Designing a minibinder against a cyanobacterial IS200-like transposase domain

How do you cover a greasy patch while accommodating the charged and polar side chains around it? That was the problem posed by a largely helical site on our target, a transposase IS200-like domain-containing protein from Cyanophyceae.

The target sequence: MPRLPRNLPSNCTFHITVRCNNKEFNLAKRATRELLLEVIAKAKKKFEFKLYGLCIMRNHVHYLLGSENPEELPKLMHWLNWYSAMVLNQFLHRTGHFWEQRYFSEAISNSDRDRILKTLRYIHANPKAAGFTYAFSNYGSYAQLTDDGLTEWHPAFLELATTLYQSG

The starting binder, 66 residues long: MKLMTKKEIKKAEKLLKRIKKKEPFLYDILSNILKKIKKAKGSEKRRLLEAAWELYVEAYVFFVKR

Folding the sequences together gives this model.
């Protein structure tokens, strides 16, 4: 299972999936997802990055990330996974690894707008396919054009929205 | 779903004092949530208060188990 390489390509958006260790549902409680959201908010103050997509499931998390300085993304993921593990293990009375050591990562060229939009759709479809609501995702920000204070719209979505608005 | 009262917020502050030394990472995050609740208005405050009830109930159970 790949993780972010040392020399990340420029002008890319990264889809990252981080899973709970041992296939456990350690994010099943709303409280654990709220704690993770606050750790992500802390990360936004510590690191320079764009959070285009977010979906917190019961046993894994999807991130769609961008940065003008891609070398910041491995540092971000290291800190985020470390800090959230410490917080969540303390809350759940766990020891050991909270997350699987390896996480999925995929680089998508910013020019591949169709792939970016399909990835956003894929990320947001996870709760629906599992029979969950869209709580703890940024689907509502895209669907209702609202600011959630944590995530931002990908330029590919903004371009699509602008085209639809001008043609309507 | 239950909203935290002023009395419960004060109980949460006392809990934070008890866990600060032993659970510094959890303390940091819970204290940030409490700060947000104090400043939030409207629907954001309602959302945070609903979530906070679960958080502080679970943290209290954790504290009692120790």
């Amino acid at each position: 299972m790949p993780r972010l390489p040392r020399n990340l390509p420029s002008n890319c958006t990264f889809h990252i999936t981080v899973r709970c260790n041992n296939k456990e549902f350690n994010l099943a409680k709303r409280a654990t997802r709220e704690l993770l959201l606050e750790v992500i908010a802390k990360a936004k103050k510590k690191f320079e990055f764009k959070l285009y997509g977010l979906c917190i499931m019961r046993n894994h998390v999807h991130y769609l990330l961008g940065s003008e300085n891609p070398e910041e993304l491995p540092k971000l993921m290291h800190w985020l996974n470390w800090y959230s593990a410490m917080v969540l293990n303390q809350f759940l009375h766990r020891t050991g690894h909270f997350w699987e050591q390896r996480y999925f990562s995929e680089a998508i060229s910013n020019s591949d707008r169709d792939r970016i939009l399909k990835t956003l759709r894929y990320i947001h479809a996870n709760p629906k396919a599992a029979g969950f609501t869209y709580a703890f995702s940024n689907y509502g920000s895209y669907a209702q054009l609202t600011d959630d204070g944590l995530t931002e719209w990908h330029p590919a979505f903004l371009e699509l929205a602008t085209t639809l608005y001008q043609s309507g | 779903m239950k909203l935290m009262t002023k009395k419960e917020i004060k109980k949460a502050e006392k809990l934070l004092k008890r866990i600060k030394k032993k659970e510094p990472f959890l303390y940091d995050i819970l204290s940030n949530i409490l700060k947000k609740i104090k400043k939030a208005k409207g629907s954001e405050k309602r959302r945070l208060l609903e979530a906070a009830w679960e958080l502080y109930v679970e943290a209290y159970v954790f504290f009692v188990k120790r």

All structures and outcomes here were model predictions, and experiments might tell a different story.

At the start, the binder's helix 2 laid F25, L26 and I29 across a patch that included target L35, V39, Y83, V87 and F91, and helix 3 added L55. Around them, binder D28, K36, R47 and E58 formed salt bridges with target K42, E38, E34 and K29, respectively. Each mutant was made from the best design so far.

1. The L26D/F62V form of the binder was predicted to grip the target far less tightly. Binder L26 had nestled against target L35, Q90 and F91, and F62 against target H93. The mutant could not be placed reliably. Burying a charge in that greasy spot was the likelier problem, though the swaps were not tested separately. Both were dropped.

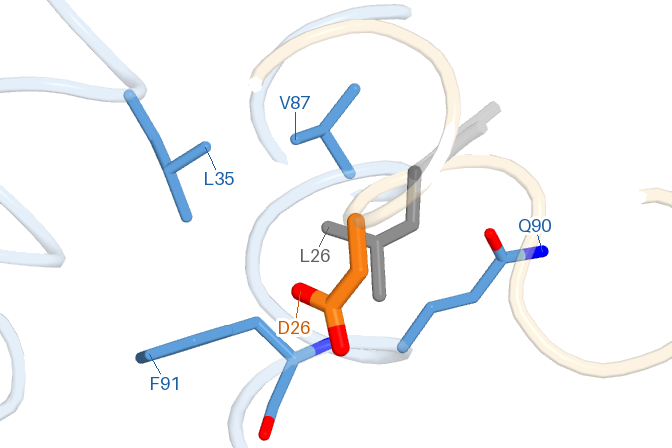
L26D laid onto the earlier pose, with the old side chain gray, the new one orange, and target L35, V87, Q90 and F91 blue. Only one of the repeated predictions is pictured each time, with dashes for its possible hydrogen bonds; the text follows the consensus of the predictions, so the two can differ.

2. Against the target, F62N/F63Y made for a better predicted binder. On helix 3, N62 kept the phenylalanine's contact with target H93 and added a hydrogen bond, while Y63 grazed the same histidine, which F63 had not steadily reached. Polar groups may have suited this loop. Both swaps were carried forward.

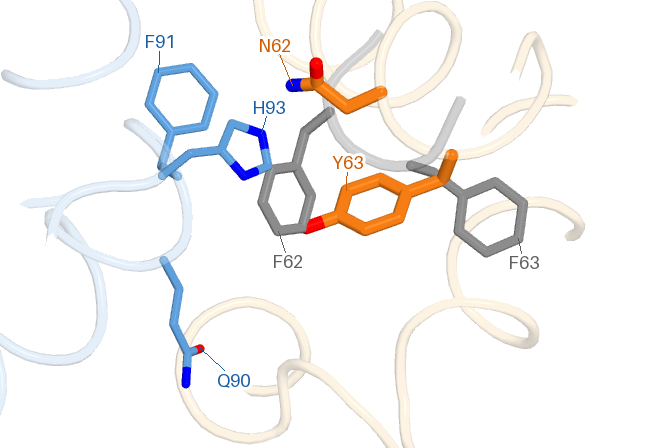
F62N/F63Y beside target Q90, F91 and H93.

3. The F25P variant was predicted to engage the target more strongly than the best design so far. Binder F25 had spread over target W82, Y83, M86, V87 and Q90, whereas proline touched only Y83 and M86. Binder E23 gained a hydrogen bond to target Q90, although N62 lost its bond to target H93. Proline often suits the start of a helix and may have steadied helix 2. It was kept.

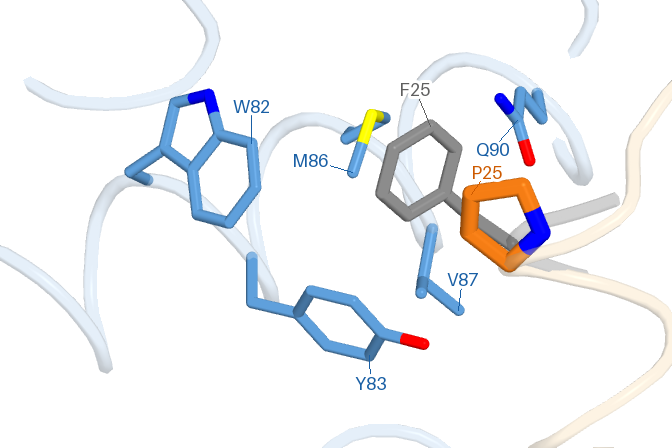
F25P beside target W82, Y83, M86, V87 and Q90.

4. L30F/L55Q/E58P was compared with the best design so far, and its predicted binding was judged far worse. Binder L30 had touched target L35, L55 had covered target A31, L35 and F91, and E58 had paired with target K29. No dependable pose emerged. Proline within helix 3 could have broken it, and glutamine would have put a polar group against the greasy patch. None was retained.

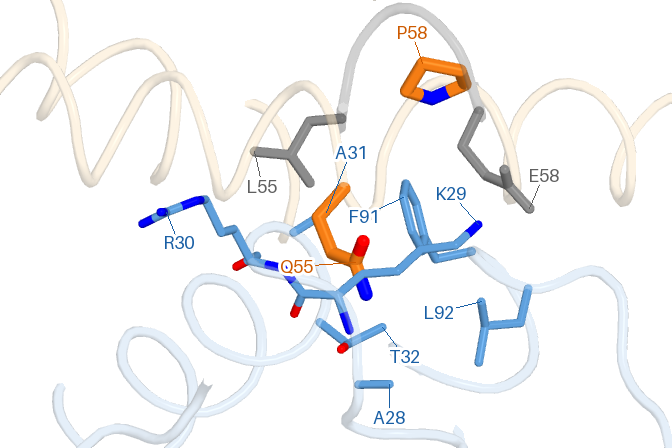
L55Q/E58P laid onto the earlier pose, near target K29, A31 and F91.

5. The P25F/I29T form was expected to hold the target far less tightly. The binder shifted, with F25 taking over the place among target L35, V39, Y83 and V87 that I29 had filled. T29 reached only target E34 and L35, and binder L26 lost its hold on target Q90. Threonine was probably too small and polar to anchor the helix there. P25 and I29 stayed.

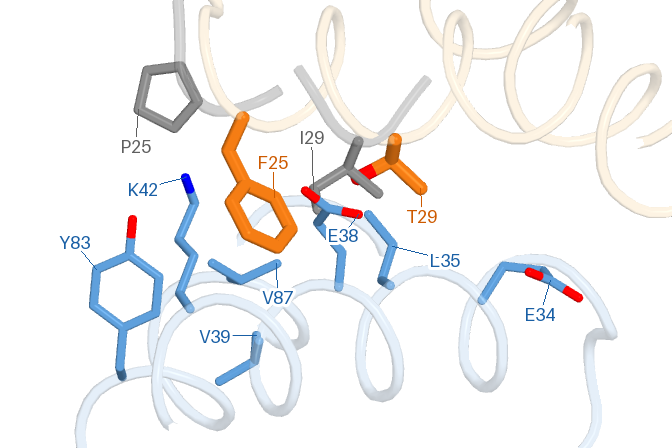
P25F/I29T, with the old binder laid onto the new pose, near target L35, V39, Y83 and V87.

6. I33L/E58R made for a far worse binder in the model. On helix 2, L33 kept target E38 but lost E34 and L35. On helix 3, R58 hydrogen-bonded to the backbone of target F91 and L92, but brought a positive charge near target K29, while binder R47 ended up close to target R30. Repulsion and thinner packing may have outweighed the new bonds. The pair was discarded.

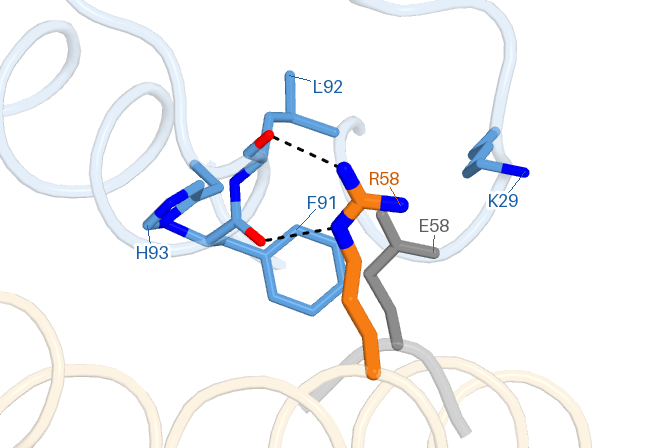
E58R beside target K29, F91, L92 and H93.

7. The A51Q/L55F variant was computed to engage the target much less strongly than the best design so far. Binder A51 had sat against target R30 and E34, and L55 against target A31, L35 and F91. With both enlarged, no convincing arrangement was found, perhaps because helix 3 had too little room. Neither swap survived.

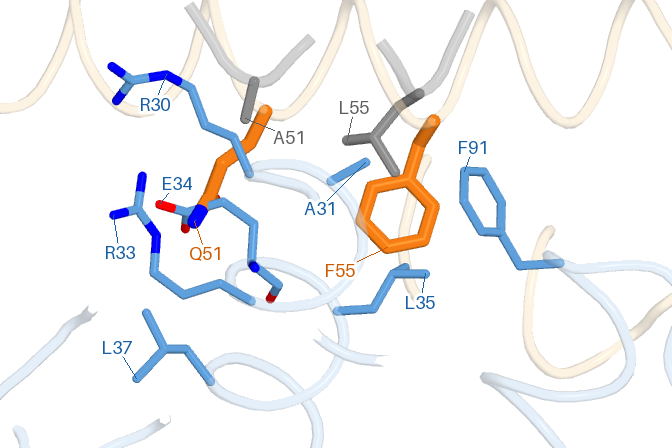
A51Q/L55F laid onto the earlier pose, near target R30, A31, E34, L35 and F91.

8. When E23A/L26H was assessed, its predicted binding was judged far worse. Binder E23, in a loop, and the backbone of L26 had both hydrogen-bonded to target Q90. Those bonds disappeared, and H26 only brushed target F91. Binder D28 also lost its salt bridge to target K42, suggesting that helix 2 had loosened. The design stayed as it was.

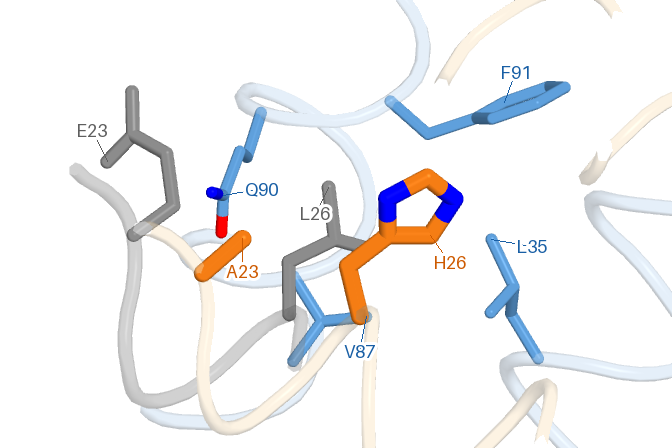
E23A/L26H beside target L35, V87, Q90 and F91.

9. The E23R form was predicted to grip far less tightly. Here one swap stood alone. Arginine gave up the glutamate's hydrogen bond to target Q90 and found no lasting partner. Binder L26 lost its backbone bond to Q90 too, and I29 drew away from target V39 and Y83. Glutamate, which was retained, seemed to help seat the neighboring helix.

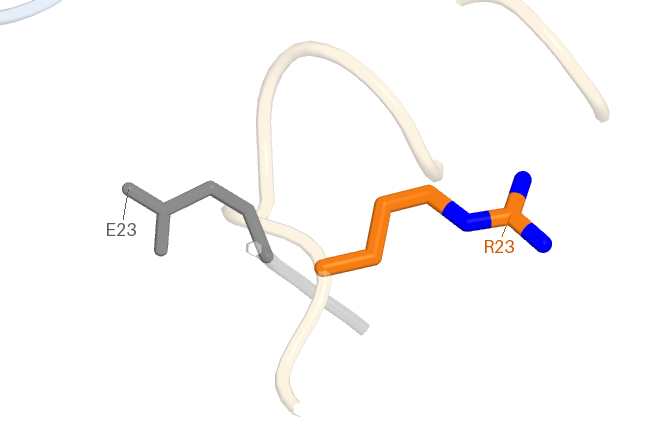
E23R, with the old binder laid onto the new pose.

10. Against the target, E50W/A59R made for a much worse predicted binder. On helix 3, W50 still leaned on target R30 but could not replace the glutamate's salt bridge. Where A59 had just grazed target F91, R59 rested on it and hydrogen-bonded to target H93 and the Q90 backbone. Binder E23, however, lost its own bond to Q90, so the new contacts may have displaced more useful ones. Both swaps were dropped.

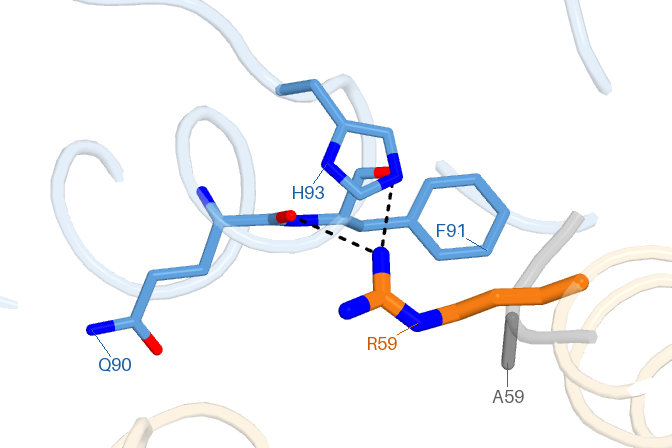
A59R beside target Q90, F91 and H93.

11. The I33M/E58Y variant engaged the target far less strongly, in the model, than the best design so far. Binder I33 had lain against target E34, L35 and E38, and E58 against target K29 and F91. The mutant's placement was too uncertain for contacts to explain the loss, and it was set aside.

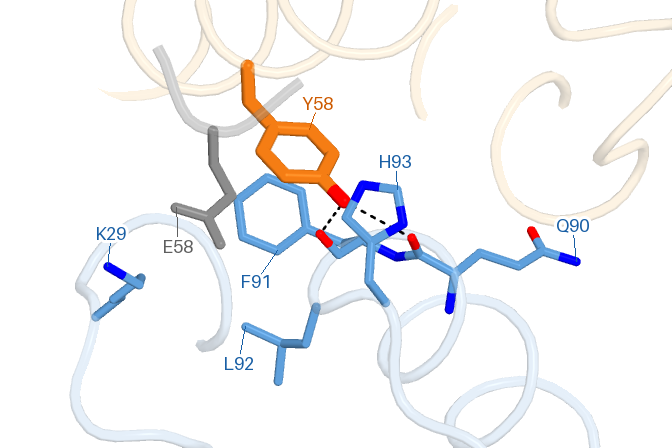
E58Y near target K29, F91, L92 and H93.

12. N32S/S43A/E58Q was weighed against the best design so far, and its predicted binding was judged better. On helix 2, S32 kept the asparagine's contact with target E38 and added a hydrogen bond to target K42. Binder position 43 remained off the interface. Q58 stayed against target F91 without the salt bridge to K29, so that bridge appeared dispensable. No single swap could be credited, and all three went forward.

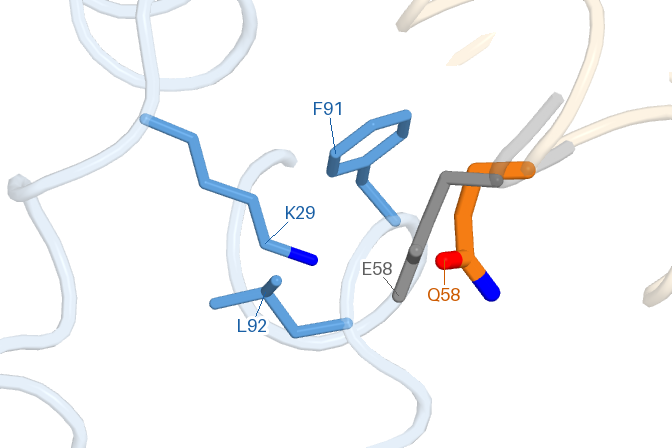
E58Q beside target K29, F91 and L92.

13. The R66K form was predicted to grip the target about as tightly. At the binder's tail, arginine had hydrogen-bonded to target H93, whereas lysine found no regular partner. Binder E54 also lost a salt bridge to target R30. Neither interaction seemed to count for much, and R66 stayed.

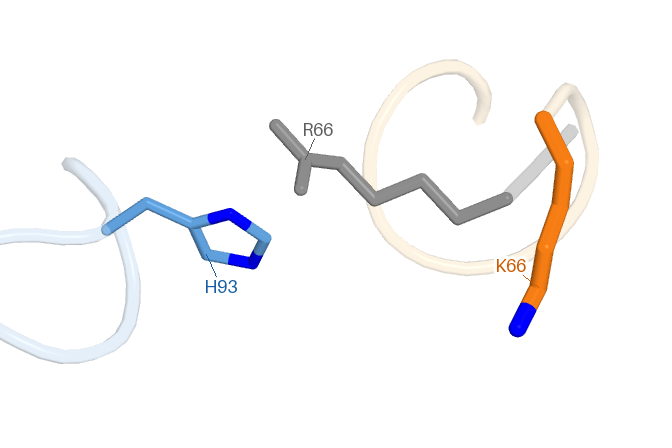
R66K beside target H93.

14. D28S/L30Y/E54A made for a far worse predicted binder. Binder D28 had bonded to target K42 and Y83, E54 had hydrogen-bonded to the backbone of target R30 and A31, and L30 had only skimmed target L35. No trustworthy pose remained. Losing a polar anchor from each helix was a plausible cause, though tyrosine could have contributed. None was kept.

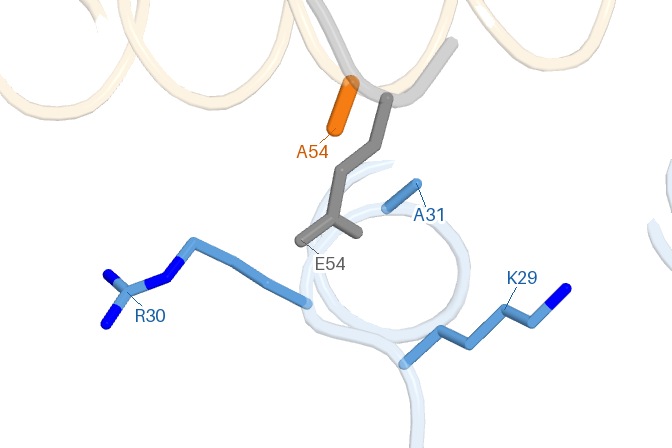
E54A beside target K29, R30 and A31.

15. The L30F/K65L variant was expected to engage the target more strongly than the best design so far. F30 gave up the leucine's faint contact with target L35, and position 65 on helix 3 had no steady partner before or after. Binder I33 regained target E34, but the contacts did not clearly explain the gain. Both swaps were kept, which suggested that mutant 4 had suffered from its helix 3 swaps rather than from L30F.

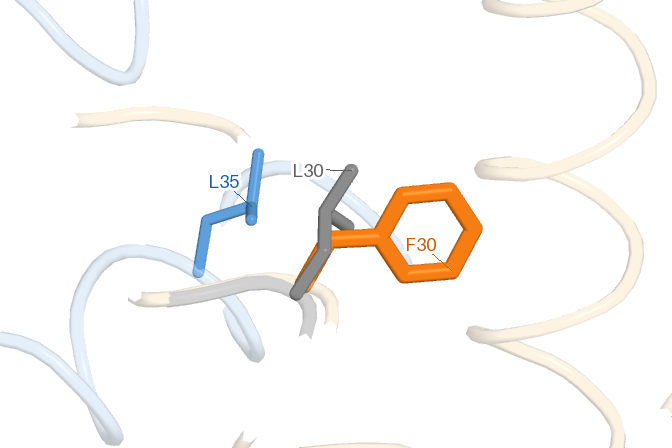
L30F near target L35.

16. With D28N/R66W, predicted binding was judged far worse. Binder D28 had formed a salt bridge with target K42 and a hydrogen bond with Y83, while R66 by now scarcely reached target H93. The mutant found no reliable pose. As in mutant 14, losing the aspartate's charge was a suspect, but the bulky tryptophan could not be excluded. Both were dropped.

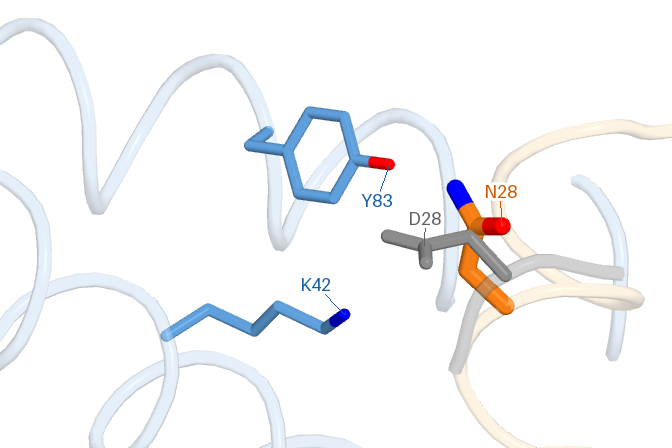
D28N laid onto the earlier pose, near target K42 and Y83.

The best design overall carried F25P/L30F/N32S/S43A/E58Q/F62N/F63Y/K65L. It was predicted to bind far better than the starting design, with a confidently modelled interface.

Its sequence: MKLMTKKEIKKAEKLLKRIKKKEPPLYDIFSSILKKIKKAKGAEKRRLLEAAWELYVQAYVNYVLR

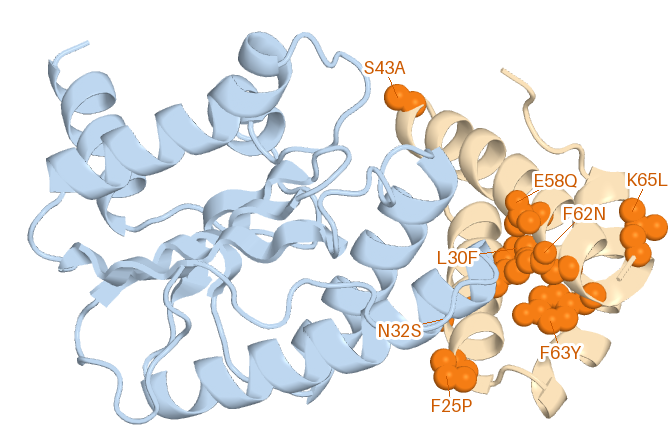
The final complex, with the target pale blue, the binder pale orange and the changed side chains as orange spheres.

So what did this target want? The predictions favored an aliphatic core of binder L26, I29, I33 and L55 over target L35, V39, Y83, V87 and F91, with proline at binder position 25 and a small residue at 51. Around it they favored acidic anchors: binder E23 for target Q90, D28 for K42 and Y83, E50 for R30, and E54 for the R30 and A31 backbone. Modest, neutral polar side chains suited binder positions 32, 58 and 62.

The predictions went against polar swaps in the core, added bulk at binder positions 51 and 55, proline inside helix 3, arginine at 23 or 58, and loss of the acidic anchors. Of these preferences, only those at 23 and 25 rested on single swaps; the rest were inferred from combinations.